# Antibody replacements against the molybdopterin synthase catalytic subunit

The surface that this antibody covers on the molybdopterin synthase catalytic subunit consists mainly of a helix rich in charged and polar residues, together with the strands beside it. The binder is an antibody Fv, made of a heavy-chain and a light-chain variable domain. All structures here are predicted, and every verdict on binding is computed from them rather than measured.

Target sequence: MIDNWLREIKENPQSKSAGMILIHNGIVRETSKDGKPVKGMKLSYDAKKLNEIIHDIKTKQGIVDVRVWINEGELKVGDDIMIVLVAGRLRTDVFPALQELVGKIKNEVVNEEEIF

Starting design: VH: EVQLQESGPSLVKPSQTLSLTCSVTGDSHGIVIWSWIRKFPGNKLEYMGYITLNGKTLYHPSLKSRISITRDTSKNQYYLQLNSVTTEDTATYYCASFLGPVWGAGTTVTVSS VL: DIVLTQSPATLSVTPGDSVSLSCRASQSVSDELHWYQQKSHESPRLLIKYASRRVSGIPSRFSGSGSGTDFTLSINSVETEDFGMYFCQQDYGDDDTFGGGTKLEIK

Computed backbone of the complex, before any changes:
Amino acid sequence: MIDNWLREIKENPQSKSAGMILIHNGIVRETSKDGKPVKGMKLSYDAKKLNEIIHDIKTKQGIVDVRVWINEGELKVGDDIMIVLVAGRLRTDVFPALQELVGKIKNEVVNEEEIF
Amino acid sequence: EVQLQESGPSLVKPSQTLSLTCSVTGDSHGIVIWSWIRKFPGNKLEYMGYITLNGKTLYHPSLKSRISITRDTSKNQYYLQLNSVTTEDTATYYCASFLGPVWGAGTTVTVSS
Amino acid sequence: DIVLTQSPATLSVTPGDSVSLSCRASQSVSDELHWYQQKSHESPRLLIKYASRRVSGIPSRFSGSGSGTDFTLSINSVETEDFGMYFCQQDYGDDDTFGGGTKLEIK
């Protein structure tokens, strides 16, 4: 998935203005944020909210491409939660955009239920 | 810019399966939901269903027993299959992104003997 | 199913008139109500999303209002290019439906 996305972006003539690609890969940790042991995670997401958030991020200055994949169902420790890619002109465009996108996904899009 | 184009038969006999293809060109990677919508004679629109990035589908309850929406990401194509059609399935069929300005031009399908 | 009732069914006006189109939902859809225009021989075009958010590139003479069950699309100073069909759509939860449409036609 990631390798295909990188290849597609680099081969796309309309992405030539991209100077940076930044990727967030969320993974199920063996411990919760508070340090409790985790056996897995029950994950779902709101596809309609995700659609609108991606659209908003793509309209930001300097953003060339946005790609998101979010897992669903019961996940084990080490399984991917999500893969989020932002390609853009400059580091100063891309870092804030990825931070906002991942933040909104975690707060508004996904429902993560850790299994202890 | 992204473009959508529907293709498939213009005439299908009753009881057969209607199969349509939505071909996508251009940059579609910001699109999370791909929908099929149809317009009946008399200008009534029906939201048939959608497929997500992960392949999860949602179908209109009245169609759930006979509709299938699938995709081939390697071809950038989305498919509608409607089983056991009747003359009441005569419509113009559209593929569209969810709340997007992007709609296909539509393809008219007549169900007739 | 959430039923969307649009009124009037047909609205005959002269260019320059201002009009309001109504969409009533059979139960609350919060703000998840959207407006489309479909001109003759064209695909539907999204005008307003989430009751009041005008889509980029849509003229400012189009505006939307309402929440819950009662929604309005307003067109200030109708232009000749505005004649055609107008549909509301709701996507509340897993129930996506369209209204029956309002035809805007020249008087």
């Amino acid at each position: 998935m990631i390798d295909n996305w990188l290849r597609e972006i680099k081969e796309n003539p309309q992405s030539k203005s991209a100077g940076m690609i930044l990727i967030h890969n969320g993974i199920v940790r063996e411990t919760s944020k508070d340090g409790k042991p985790v056996k897995g995670m029950k994950l779902s997401y709101d596809a309609k909210k995700l659609n609108e958030i991606i659209h908003d991020i793509k309209t930001k200055q300097g953003i060339v491409d946005v790609r998101v994949w979010i897992n669903e169902g019961e996940l084990k420790v080490g399984d991917d939660i999500m893969i989020v890619l932002v390609a853009g002109r400059l580091r100063t465009d891309v870092f804030p955009a990825l931070q906002e996108l991942v933040g909104k996904i975690k707060n508004e899009v996904v429902n993560e239920e850790e299994i202890f | 810019e992204v473009q959508l184009q529907e293709s498939g038969p213009s005439l299908v006999k009753p009881s057969q399966t209607l199969s349509l293809t939505c071909s996508v060109t251009g940059d579609s990677h910001g699109i999370v939901i791909w929908s099929w919508i149809r317009k009946f004679p008399g200008n009534k629109l029906e939201y048939m269903g959608y497929i997500t990035l992960n392949g999860k589908t949602l179908y209109h309850p009245s169609l759930k027993s006979r509709i299938s929406i699938t995709r081939d990401t390697s071809k950038n194509q989305y498919y509608l299959q409607l089983n056991s059609v009747t003359t009441e399935d005569t419509a113009t069929y559209y593929c569209a992104s969810f709340l997007g300005p992007v709609w296909g031009a539509g393809t008219t399908v007549t169900v007739s003997s | 199913d959430i039923v969307l009732t649009q009124s009037p069914a047909t609205l005959s006006v002269t260019p320059g008139d201002s009009v309001s189109l109504s969409c009533r939902a059979s139960q609350s859809v919060s703000d998840e109500l959207h407006w489309y225009q479909q001109k003759s021989h064209e695909s539907p075009r999204l005008l307003i999303k989430y009751a009041s958010r005008r889509v980029s590139g849509i003229p400012s003479r189009f505006s939307g209002s309402g929440s819950g069950t009662d929604f309005t699309l307003s067109i200030n100073s109708v232009e000749t290019e505005d004649f055609g069909m107008y549909f509301c759509q709701q996507d509340y939860g897993d129930d996506d439906t369209f209204g029956g449409g309002t035809k805007l036609e020249i008087k």

Residues are numbered sequentially along each chain, not by a standard antibody scheme. Binder residues are marked heavy-chain or light-chain. Each trial is compared with the template, meaning the best design up to that point.

Trial 1. Heavy-chain Ile33Glu alters a CDR-H1 residue that packs against Ala47 and Lys48 on the target's helix. Would you keep this variant or drop it? Drop it; predicted binding suffers badly. The model finds no reliable placement for the complex, so the glutamate's contacts are unknown. Although a lysine is nearby, the isoleucine probably suits the nonpolar surface of the alanine and the lysine's stem, where burying a charge would be costly.

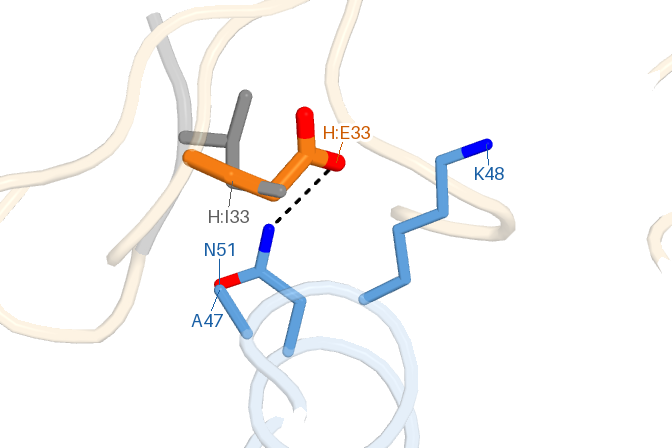
Heavy-chain Ile33Glu with target Ala47, Lys48 and Asn51, showing, as in every close-up, the old side chain in gray, the new one in orange and target residues in blue. Throughout, dashed lines are the polar contacts of just the one model drawn; the text goes by what most predictions agree on, which may be fewer bonds.

Trial 2. Light-chain Gly93Ser adds a small side chain in CDR-L3, where the glycine makes a backbone hydrogen bond with target Lys48. Is this variant a poorer binder than the template? No, it is predicted to be about equivalent, and the template is unchanged. The serine only grazes Lys48 and the hydrogen bond is gone. That bond seems dispensable, perhaps because other light-chain residues also hold the lysine.

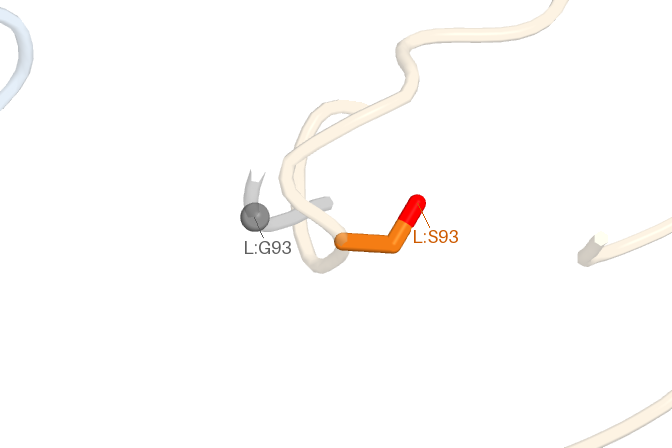
Light-chain Gly93Ser, with no target residue near enough to be drawn.

Trial 3. Heavy-chain Leu53Val + Phe98Trp changes two loops. Leu53 in CDR-H2 just brushes target Val68, while Phe98 in CDR-H3 packs against target Lys48 and Asn51 and makes a backbone hydrogen bond with Asn51. Is predicted binding stronger or weaker? Neither; it is about equal, so the template stays. The valine has no lasting contact with the target. The tryptophan extends its packing to Glu52 but lacks the backbone bond. The replacements may each matter little or may offset one another.

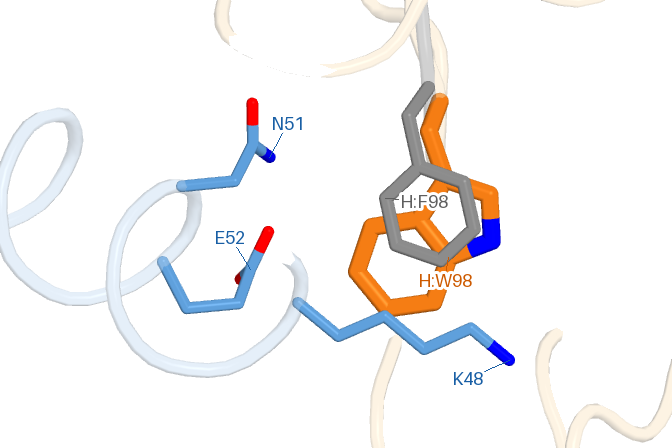
Heavy-chain Phe98Trp with target Lys48, Asn51 and Glu52.

Trial 4. Heavy-chain Tyr50Thr shrinks a CDR-H2 residue that makes only glancing contact with target Lys48. Is binding impaired? Yes, it is predicted to be, and the tyrosine stays. The threonine makes no consistent target contact, and heavy-chain Val32 loses its backbone hydrogen bond with target Asn51. The ring may support the neighboring CDR-H1 loop, which would explain why it matters despite so little direct contact.

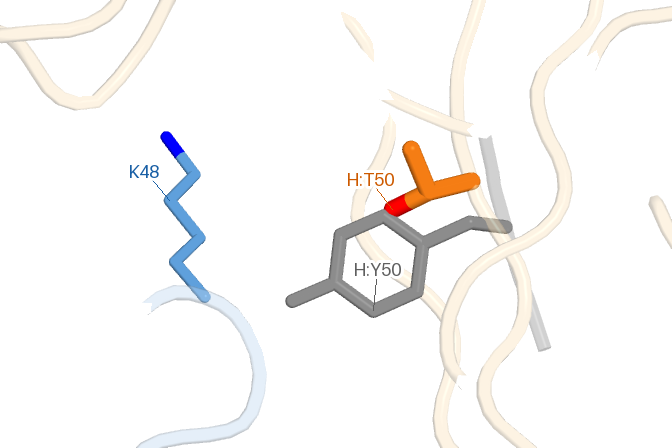
Heavy-chain Tyr50Thr with target Lys48.

Trial 5. Heavy-chain Leu53Phe puts an aromatic ring in place of the leucine that brushes target Val68. Should this variant be kept or dropped? Keep it; predicted binding improves, and it becomes the template. The phenylalanine packs against Leu50 on the target's helix and Val68 on the adjacent strand. It probably fills a hydrophobic patch that leucine hardly reaches and that the shorter valine of trial 3 misses.

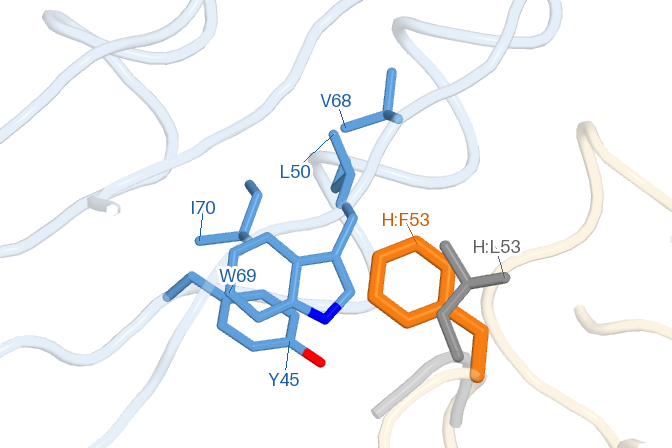
Heavy-chain Leu53Phe with target Tyr45, Leu50, Val68, Trp69 and Ile70.

Trial 6. Light-chain Gly93Lys places a long, positively charged side chain where glycine makes its backbone hydrogen bond with target Lys48. Does this make a poorer binder than the template? No, the prediction is for an equivalent one, and the replacement is not carried forward. The new lysine does not settle against the target, while light-chain Asp91 gains a salt bridge with Lys48. As with serine, losing the glycine's bond appears to cost little.

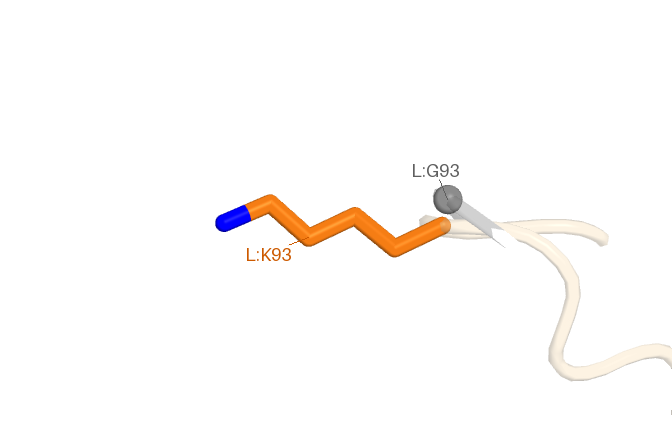
Light-chain Gly93Lys, with no target residue within drawing range.

Trial 7. Heavy-chain Asn54Val changes a CDR-H2 residue that packs against target Tyr45 and hydrogen bonds with both Tyr45 and the backbone of target Ile70. Which word fits the predicted binding, stronger or weaker? Weaker, so the template stands. Valine still packs against Tyr45, and heavy-chain Lys56 gains packing with target Glu72, but the asparagine's hydrogen bonds are lost. A branched, wholly nonpolar side chain seems a poor match for a site that offers polar partners.

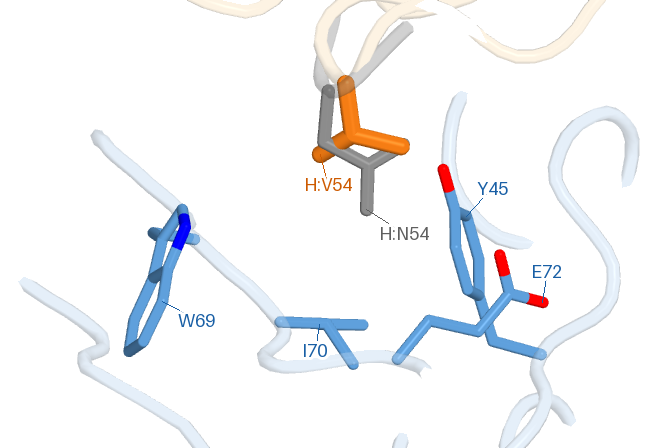
Heavy-chain Asn54Val with target Tyr45, Trp69, Ile70 and Glu72.

Trial 8. Heavy-chain Pro101Tyr changes a CDR-H3 proline that has no regular contact with the target. Does it impair binding? Not at all; predicted binding is enhanced, and this variant is the new template. The tyrosine hydrogen bonds with target Glu52 and packs against Glu52 and His55. Heavy-chain Phe98 also gains packing with Glu52, though it loses its backbone bond with Asn51. A long aromatic side chain with a polar tip probably helps by covering more of the helix while pairing with its carboxylate.

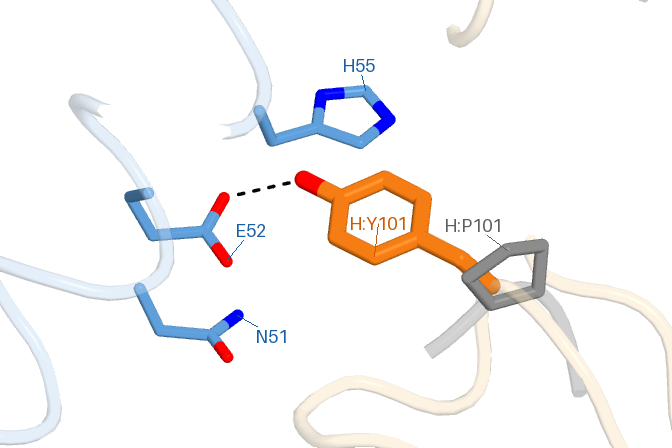
Heavy-chain Pro101Tyr with target Asn51, Glu52 and His55.

Trial 9. Light-chain Asp91Ala removes the charge from a CDR-L3 residue that packs against target Lys48 and makes a backbone hydrogen bond with it. Would you keep the variant or drop it? Either way, predicted binding hardly shifts, and the template retains its aspartate. Alanine loses the packing but preserves the backbone bond. This suggests that the side chain contributes little, even with an opposite charge next to it.

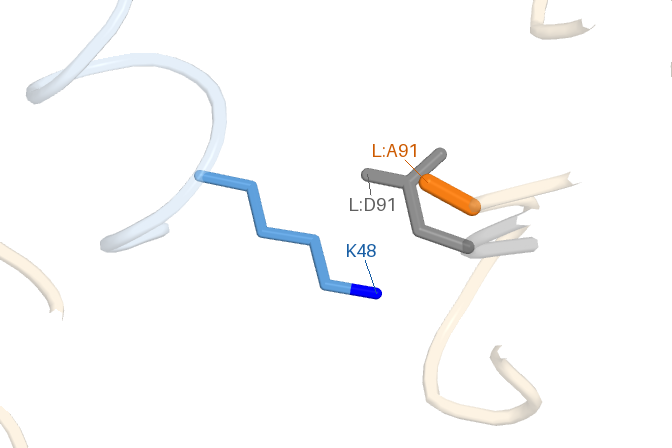
Light-chain Asp91Ala with target Lys48.

Trial 10. Heavy-chain Asn54Ser shortens the asparagine that hydrogen bonds with target Tyr45 and the backbone of Ile70. Is the result a poorer binder than the template? No, it is predicted to be a better one, and it takes over as the template. Serine gives up the Ile70 bond but both hydrogen bonds with Tyr45 and packs against it, and heavy-chain Phe53 now packs against Tyr45 too. Read alongside the valine of trial 7, this suggests that the Tyr45 bond is the more useful one, and that a smaller side chain lets the loop sit closer.

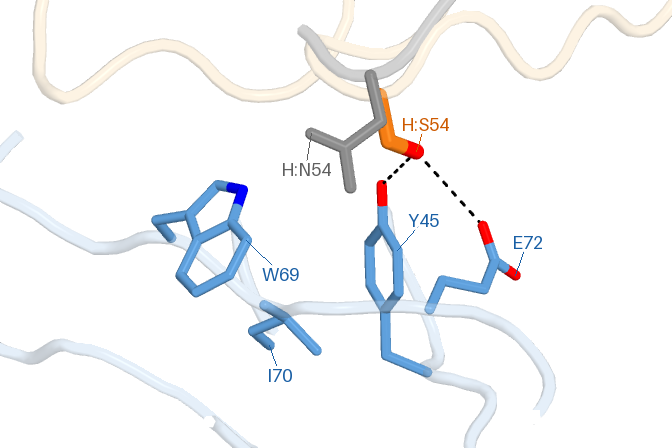
Heavy-chain Asn54Ser with target Tyr45, Trp69, Ile70 and Glu72.

Trial 11. Heavy-chain His29Thr alters a CDR-H1 histidine that packs against and hydrogen bonds with target Arg67. Is binding expected to be stronger or weaker? Neither; it comes out about equal, and the histidine stays. Threonine leaves Arg67, instead making a hydrogen bond with target Asp65 and a backbone hydrogen bond with target Lys58. This polar edge of the site seems to offer alternative partners of similar value.

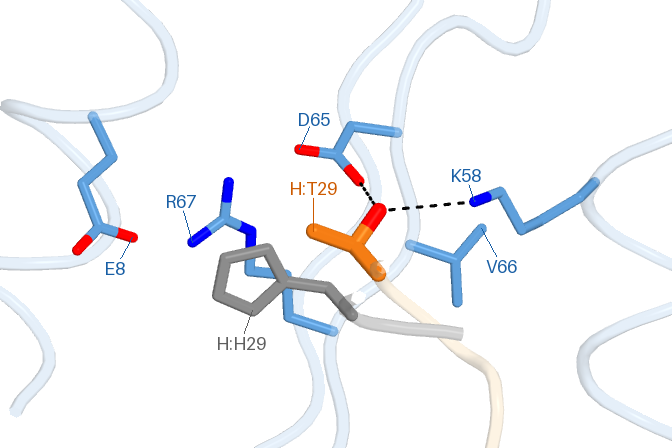
Heavy-chain His29Thr with target Glu8, Lys58, Asp65, Val66 and Arg67.

Trial 12. Heavy-chain Phe98Tyr adds a hydroxyl to the ring that packs against target Lys48, Asn51 and Glu52. Is binding impaired? No, it is preserved in the prediction, and the template is unchanged. Tyrosine packs against the same residues and forms no new hydrogen bond. The ring presumably does the work, with the hydroxyl tolerated but unused.

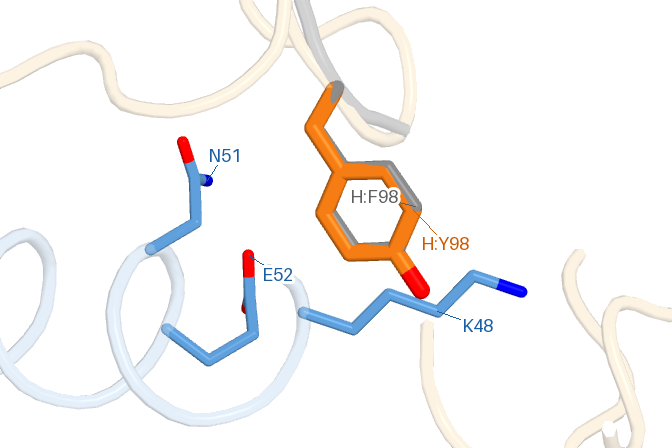
Heavy-chain Phe98Tyr with target Lys48, Asn51 and Glu52.

Trial 13. Heavy-chain Phe98Tyr + light-chain Asp91Ser changes both the ring lying against target Lys48, Asn51 and Glu52 and the aspartate that makes a backbone hydrogen bond with Lys48. Keep this pair or drop it? Either way, computed binding is much the same, so neither replacement is adopted. The tyrosine packs against Lys48 and Asn51 but no longer Glu52, and the serine maintains the backbone bond. This agrees with trials 9 and 12, since a backbone bond need not depend on the side chain and an aromatic ring remains in place.

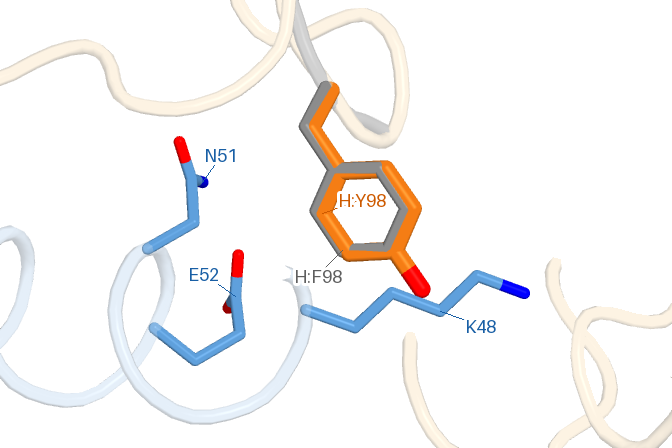
Heavy-chain Phe98Tyr, from the paired replacement, with target Lys48, Asn51 and Glu52.

Trial 14. Heavy-chain Tyr101Asn substitutes a short amide for the tyrosine that hydrogen bonds with target Glu52 and packs against Glu52 and His55. Is this variant a poorer binder than the template? Yes, it is predicted to be poorer, and the tyrosine remains. Asparagine makes no stable target contact. Heavy-chain Phe98 loses packing with Asn51 and Glu52, and heavy-chain Lys56 loses packing with Glu72. In return, Phe98 regains its backbone bond with Asn51, and light-chain Asp91 packs against Lys48 and forms a salt bridge with it, but these gains evidently fall short. Like proline, asparagine probably lacks the reach to engage the helix.

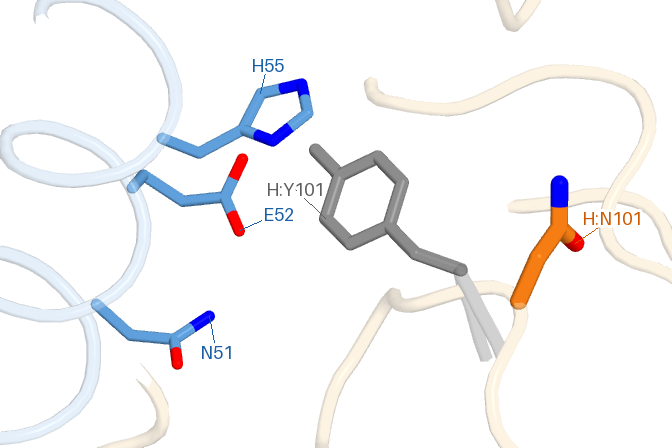
Heavy-chain Tyr101Asn with target Asn51, Glu52 and His55.

Trial 15. Heavy-chain Asp27Asn + light-chain Gly93Ser changes a CDR-H1 aspartate lying near the like-charged target Asp65, along with the glycine that makes a backbone hydrogen bond with target Lys48. Is predicted binding stronger or weaker? Stronger, and both replacements enter the template. The asparagine hydrogen bonds with Asp65, while the serine again only grazes Lys48. Exchanging charge repulsion for a hydrogen bond is a plausible explanation, since the serine alone made little difference in trial 2. That was on an earlier template, however, and Asp27Asn is never tested alone, so the gain belongs to the pair.

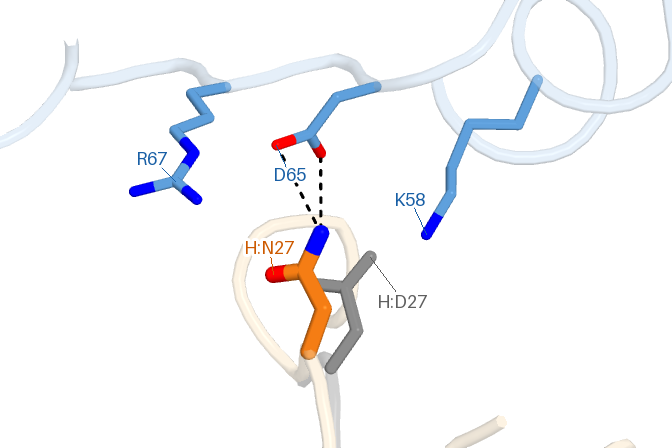
Heavy-chain Asp27Asn with target Lys58, Asp65 and Arg67.

The best design overall is the one from trial 15, carrying heavy-chain Asp27Asn + Leu53Phe + Asn54Ser + Pro101Tyr and light-chain Gly93Ser. It is predicted to bind far better than the starting design, and its interface is modelled with confidence.

Final design: VH: EVQLQESGPSLVKPSQTLSLTCSVTGNSHGIVIWSWIRKFPGNKLEYMGYITFSGKTLYHPSLKSRISITRDTSKNQYYLQLNSVTTEDTATYYCASFLGYVWGAGTTVTVSS VL: DIVLTQSPATLSVTPGDSVSLSCRASQSVSDELHWYQQKSHESPRLLIKYASRRVSGIPSRFSGSGSGTDFTLSINSVETEDFGMYFCQQDYSDDDTFGGGTKLEIK

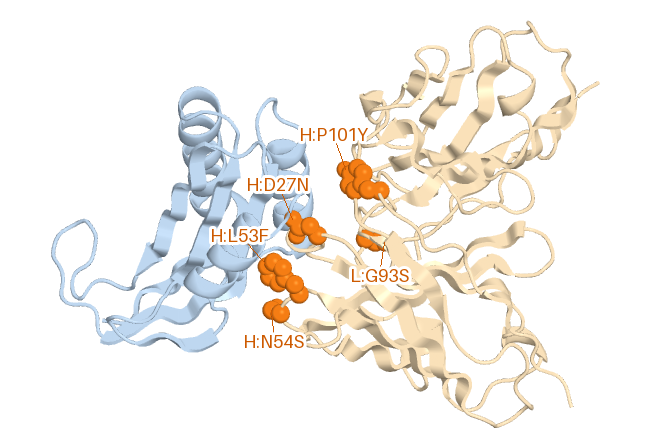
The whole final complex, with the target in pale blue, the binder in pale orange and the side chains that differ from the start as orange spheres.

Against this target, the predictions favor a binder that lays nonpolar and aromatic side chains along the helix. Heavy-chain Val32 and Ile33 cover the stretch from target Ala47 to Asn51. Heavy-chain position 98 holds an aromatic ring against Lys48 and Asn51, with phenylalanine and tyrosine about equal, and heavy-chain position 101 does best with tyrosine reaching Glu52 and His55. On the strand side, the predictions favor phenylalanine at heavy-chain position 53, against target Tyr45, Leu50 and Val68, and a small hydrogen-bonding serine at position 54, beside Tyr45. A neutral amide at heavy-chain position 27, facing target Asp65, is also favored, though only as part of a pair.

Salt bridges complete the modelled interface, joining heavy-chain Lys56 to target Glu72, light-chain Lys49 to target Asp56 and light-chain Asp96 to target Lys48, but no trial tests them directly. Heavy-chain position 29 and light-chain positions 91 and 93 tolerate the replacements tried. In the heavy chain, the predictions argue against valine at position 54, against giving up the tyrosine at 50 or 101 for a short side chain, and most of all against an acidic residue at position 33.